# Designing a minibinder for a MADF domain-containing protein

The target was a MADF domain-containing protein.

Target sequence: MAPCKEEKKFLLELIDMYRSLPALWQIKSKEYSDRQTKDSAYETLLHKYREYYKEGTKDELKKKLNALRTNFRKELKKINDSQKSGAGTAEVYESSQWCFNALLFLVDQETPAPSTSTIQLSQRDTTQEVSDLSF

Starting binder: MLEKVFLKYYPGVTEKDYKKLRKGKPEMSDEDFFIFYAEDMFEQGPEEFEEILKEYDFDEEEKEFLRRAFEIYEKYLKEKNQ

Co-folded model of the target and the binder:
């Protein structure tokens, strides 16, 4: 069941703070690899969480974040599947998850990197001819 | 084993990225490394863990690795709560 208007507003603020704490989600970052930074980031986010959920626990916060990420991953899969099935200019699936856009910062970890084969602009000349007429 | 499981759980991570991350913690066992980077897989308890195993395309050896990691994680929780 979707949250009410006031809860949605709070949860979007919570997600925005989560995004600002790369130690909690950006697995390739130095912050994520540092246990102390990660622990401090969780405490910061828990403090925000408790502004709305006064008796919230760290475990409850983690479960909430994980549920959001799980839904986000499923929505991404639907979008990616609709593109790969040859949708082209046809209708691409659009997510019905109310917070989907707020979670887009997670996309690089949840989808394969795009292929880099065949870049037309790679036809730029290398320095095959040196031209040093002035300078 | 660890690399295969890691790349399945985080499909946006390249093999180069994984190798950089792994080299950053050479003292950790494979299970401890995965627990550190993917704690969310384990922290919701055994029922959710089994759902995740179904959701991803892990083979039986990969599942056995993950079940070992889950047992280690639960042991750490027990010690932490003491």

All structures and binding effects described here were computed, and only experiments could confirm them.

## Helices 4 and 5 and the loops nearby

With A38->V and E39->F in the binder, the first design was predicted to bind much less readily than the starting sequence, which remained the incumbent. E39, in helix 4, had formed a salt bridge with target K62, whereas phenylalanine only brushed target Y32, Y42, N66 and R69. In the adjoining loop, valine lost alanine's faint contact with target Y32. Losing the charge pair may have mattered, but either change could have been responsible.

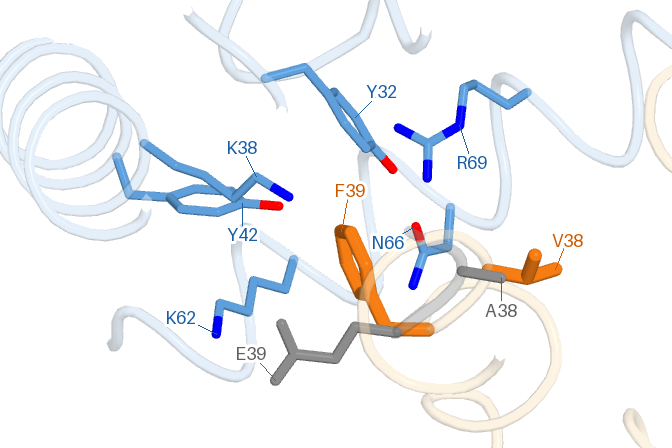
E39->F and A38->V near target Y32, K62, N66 and R69, with old side chains gray, new ones orange and target residues blue. Throughout, dashed lines are the polar contacts of just the one model drawn; the description keeps to bonds found in a majority of the models.

The E48->Y design's computed affinity seemed about the same as the incumbent's. This helix 5 glutamate had no lasting contact with the target, while tyrosine lay against target T70 and hydrogen-bonded to it. Binder E51 also gained a salt bridge with target K74. The added contacts brought no evident benefit, and the change was not kept.

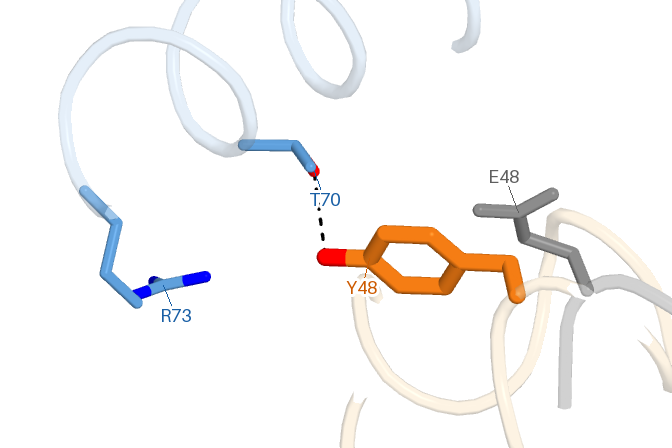
E48->Y beside target T70 and R73.

Modelling V13->E with D17->E suggested far poorer binding. In the binder loop, glutamate kept valine's contact with target I27 and also reached target K28, but it put a charge beside a hydrophobic side chain. In helix 2, E17 still touched target K28 without forming aspartate's salt bridge. Even a charge-preserving change can spoil an ion pair's geometry, though its share of this loss was unclear.

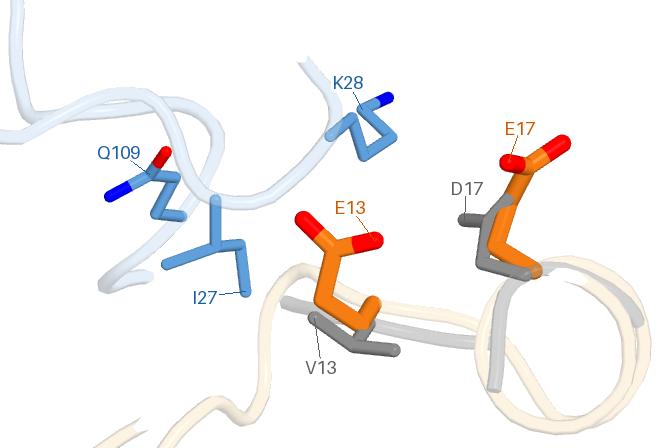
V13->E and D17->E with target I27, K28 and Q109.

The prediction for Y10->F with Q44->E was a loss in binding. Both loop residues kept a partner: F10 still met target I27, and E44 still hydrogen-bonded to target N66 while adding contacts with target K62 and K63. However, the binder settled differently. Its P11 left target E110, and its G12 lost backbone hydrogen bonds to target Q109 and T111, which may have outweighed the local gains.

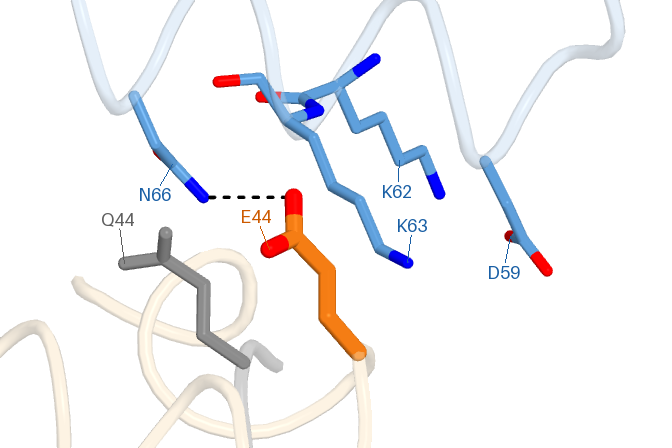
Q44->E among target D59, K62, K63 and N66.

Carrying Y10->F and F70->R, the next design was expected to bind less readily. F10 again rested against target I27, and neither residue at binder position 70, in helix 6, made steady target contact. The binder again moved and lost the same P11 and G12 contacts. The shared Y10->F was a possible cause, but each design had carried a second change.

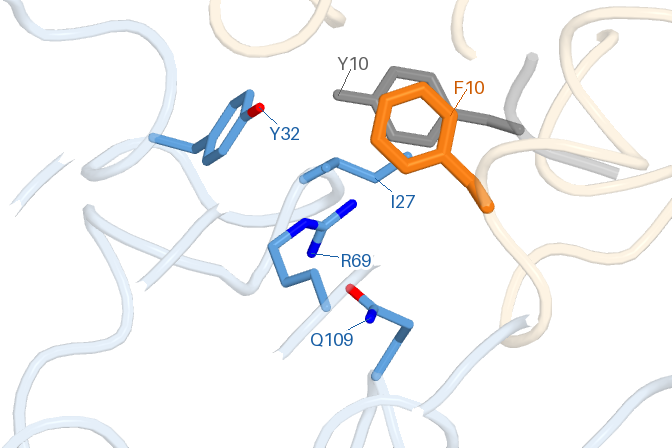
Y10->F with target I27, Y32, R69 and Q109.

The predicted affinity of the K25->N, Q44->Y design appeared far lower than the incumbent's. These binder loop residues had hydrogen-bonded to the backbone of target S33 and to target N66, respectively. The new design could not be placed reliably on the target, so its contacts could not explain the loss.

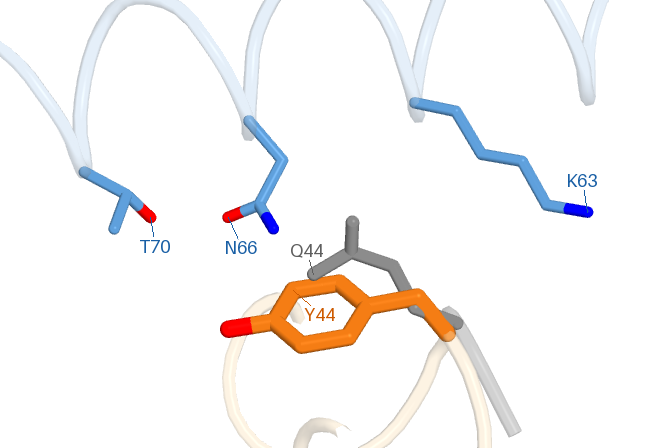
Q44->Y near target K63, N66 and T70.

Calculations on D17->Y with K25->N pointed to much poorer binding. Tyrosine lay against target K28 but had no negative charge for a salt bridge. Asparagine, shorter than lysine, only grazed target S33 and made no hydrogen bond to its backbone. The binder also shifted, and either lost interaction could have contributed.

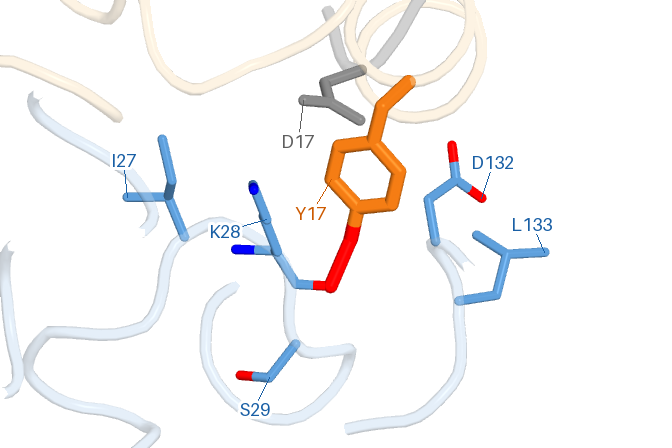
D17->Y beside target I27, K28 and S29.

## Helix 5 and the loop at positions 10 and 11

The computed verdict on E48->Y with I52->K was a gain in binding, and this design became the incumbent. Neither original helix 5 residue had steadily engaged the target. Y48 now lightly touched target N66 and T70, while K52 hydrogen-bonded to target T70, offering a long, flexible donor that isoleucine could not supply. Since E48->Y alone had been neutral, the lysine probably made the difference, at least alongside Y48. The gain came despite K52 lying near the like-charged target R73 and binder G12 losing its bond to target T111.

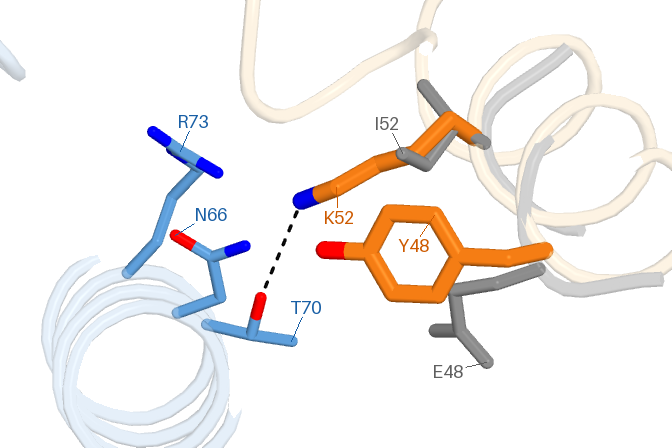
I52->K and E48->Y facing target N66, T70 and R73.

Given Y10->F alone, that incumbent was predicted to bind more readily, and the change was carried forward with Y48 and K52. Both rings lay against target I27, and dropping the hydroxyl may have suited this hydrophobic neighbour. The contacts did not really explain the gain, since binder F6 and L21 lost their contacts with target I27 and K28, respectively. The earlier losses with F10 may thus have reflected its companion changes or the different background.

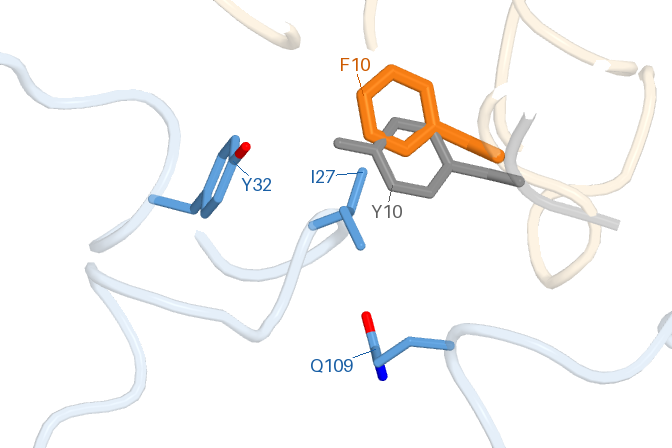
Y10->F near target I27, Y32 and Q109.

Affinity seemed much lower in the model of P11->L with E43->V. Proline, which stiffens a loop, had rested against target E110, while leucine only skimmed target R73 and the stretch from Q109 to A113. In helix 4, E43 had formed a salt bridge with target K62 and a hydrogen bond to target N66, and valine could make neither. Binder Y48 took over from Q44 in bonding to target N66, evidently without making up for the losses.

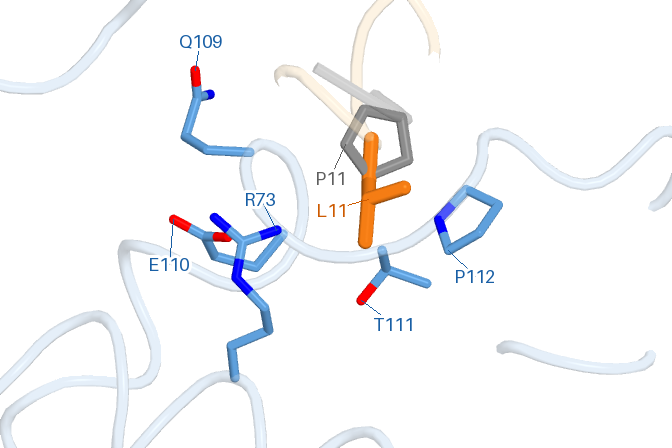
P11->L beside target R73 and Q109 to P112.

## Around target K28, K62 and Q109

Modelling D17->W indicated far poorer binding. Tryptophan lay against target K28 and E110 and hydrogen-bonded to the latter, but the salt bridge with target K28 was gone, as was binder Q44's bond to target N66. Because this change came alone, it gave direct evidence for aspartate here, probably reflecting the value of a well-placed charge pair.

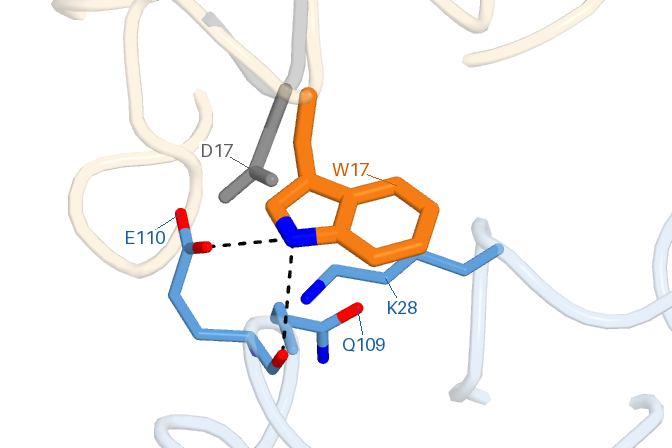
D17->W with target K28, Q109 and E110, the earlier binder overlaid on the new pose.

The binding forecast for E43->D was essentially no change, and the incumbent stayed. The shorter acid kept the salt bridge with target K62 but gave up glutamate's other contact with it. Binder positions 43 and 44 both lost their hydrogen bonds to target N66, while binder E39 gained a salt bridge with target R35. This suggested that charge mattered more than length at position 43, and that the bonds to target N66 were replaceable.

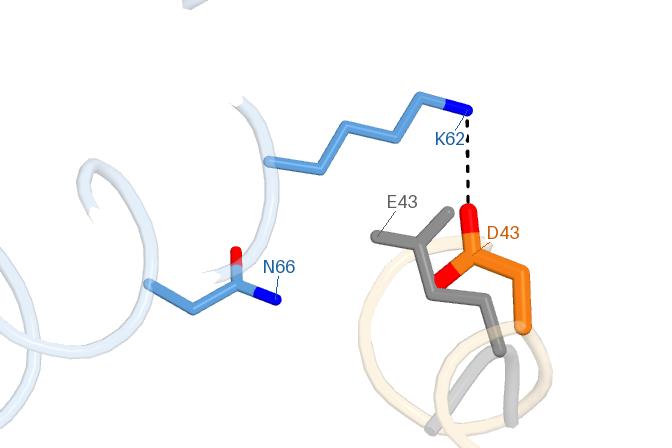
E43->D beside target K62 and N66.

With G12->Y, the binder was expected to bind much less readily. This loop glycine had made a backbone-to-backbone hydrogen bond with target Q109. Tyrosine instead lay against target V107 and Q109 and hydrogen-bonded to target R73. The binder repositioned, taking its P11 away from target E110 and its K25 away from target S33. Glycine probably allowed a close backbone approach that a large side chain prevented.

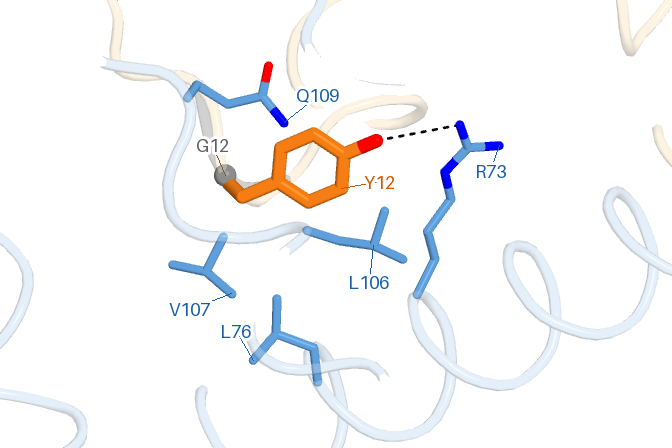
G12->Y among target R73, L76, L106, V107 and Q109, the earlier binder overlaid on the new pose.

The D17->S, K25->E design's computed affinity appeared far below the incumbent's. Serine removed the charge that had paired with target K28, and glutamate could not donate lysine's hydrogen bond to the target S33 backbone. No dependable arrangement of the complex emerged, so these explanations rested on the old contacts alone.

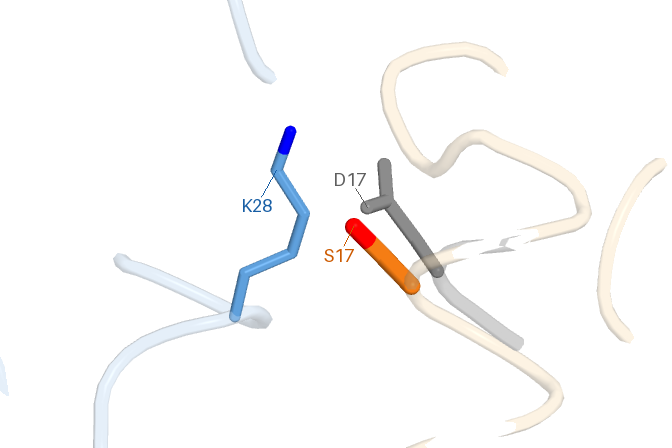
D17->S near target K28, the variant overlaid on the earlier design's pose.

Predictions for D17->A with Q44->A suggested much poorer binding. A17 made only slight contact with target K28 and no salt bridge. Q44 had lain against target K63 and hydrogen-bonded to target N66, but alanine merely grazed the former, and binder E43 also lost its bond to the latter. The result fitted a need for D17 without separating the two changes.

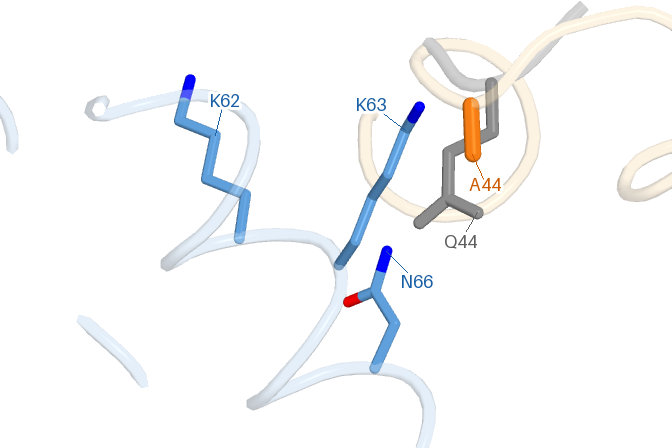
Q44->A with target K62, K63 and N66.

## Across helices 2 to 5

The computed outcome of E39->L with K52->Y was a large loss in binding. E39 had only a faint contact with target K62 in this incumbent, and leucine had no steady contact. Y52 rested against target T70 without lysine's hydrogen bond. The binder moved, losing its P11 contact with target E110 and the bonds from its G12 and K25 to target Q109 and S33. Removing the charge near target R73 did not rescue the design, though neither change could be blamed alone.

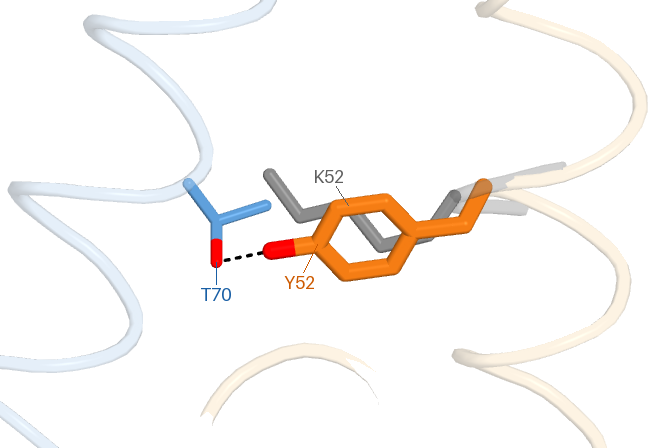
K52->Y beside target T70, the earlier binder overlaid on the new pose.

Bearing G12->V and F36->Y, the binder was predicted to bind less readily. Valine touched target D108 and Q109 but lost glycine's backbone bond, as tyrosine had. In helix 3, Y36 kept phenylalanine's contacts with target S33 and R35 and added hydrogen bonds to their backbones, while binder K25 lay less closely against target S33. The earlier result made G12->V the likelier cause, leaving the worth of Y36 unsettled.

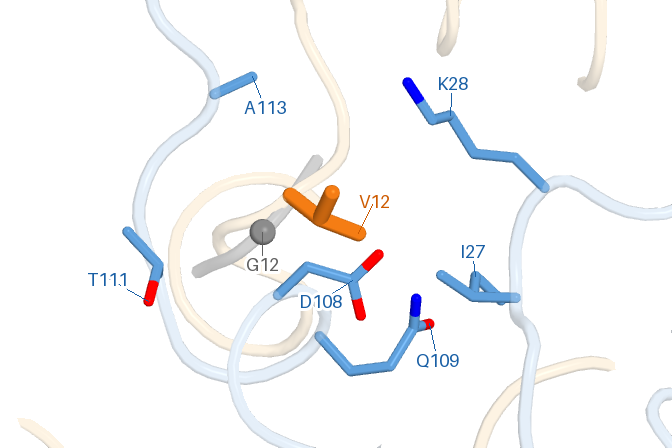
G12->V near target I27, K28, D108, Q109 and T111.

The modelled affinity of the L21->I design seemed unchanged, and it was not adopted. In helix 2, leucine had brushed target I27 and K28, while isoleucine sat more firmly against the latter. Binder E43 lost some contact with target K62. This peripheral position appeared to accept either hydrophobic shape.

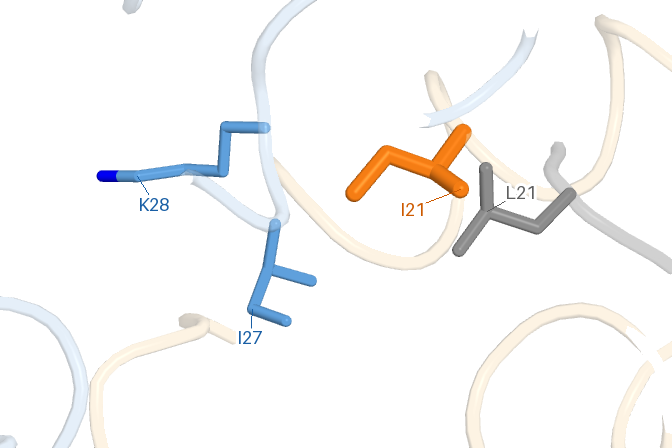
L21->I beside target I27 and K28.

Modelling Y37->L with E43->K suggested far poorer binding. Y37, in helix 3, had nestled against target I27 and Y32 and bonded to the latter through its backbone. Leucine removed that aromatic surface, while K43 put a positive charge where an acid had paired with target K62. Repulsion and poorer packing were both plausible, but no trustworthy pose was available to tell them apart.

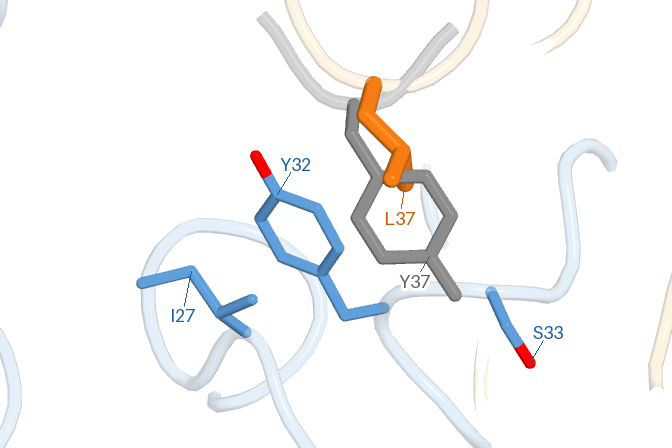
Y37->L near target I27, Y32 and S33, the variant overlaid on the earlier design's pose.

## The whole interface

The best design carried Y10->F, E48->Y and I52->K. It was predicted to bind far better than the starting binder, with a confidently modelled interface.

Final binder: MLEKVFLKYFPGVTEKDYKKLRKGKPEMSDEDFFIFYAEDMFEQGPEYFEEKLKEYDFDEEEKEFLRRAFEIYEKYLKEKNQ

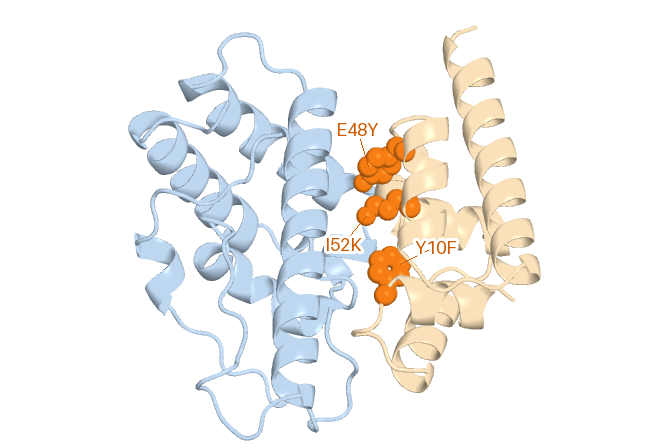
The final complex, with the target pale blue, the binder pale orange and side chains that differ from the start shown as orange spheres.

The predictions favored hydrophobic binder residues around target I27 and Y32, supplied by F10, V13 and Y37, with F36 against target S33 and R35. They favored aspartate at binder position 17 for target K28, and either acid at position 43 for target K62. Glycine at position 12 allowed a backbone bond to target Q109, with binder P11 beside target E110. Lysine at position 52, tested alongside Y48, provided a hydrogen bond to target T70.

Binder K25 and Q44 bonded to target S33 and N66, but were only changed in combination, so the case for keeping them was less certain. Binder D40 paired with target R69, and binder E55 and Y56 engaged target R73, though these were never varied.

The predictions argued against adding a side chain at binder position 12 or replacing D17 and, more tentatively, against removing the negative charge at position 43. Extra aromatic contacts generally did not compensate for a lost salt bridge or backbone hydrogen bond.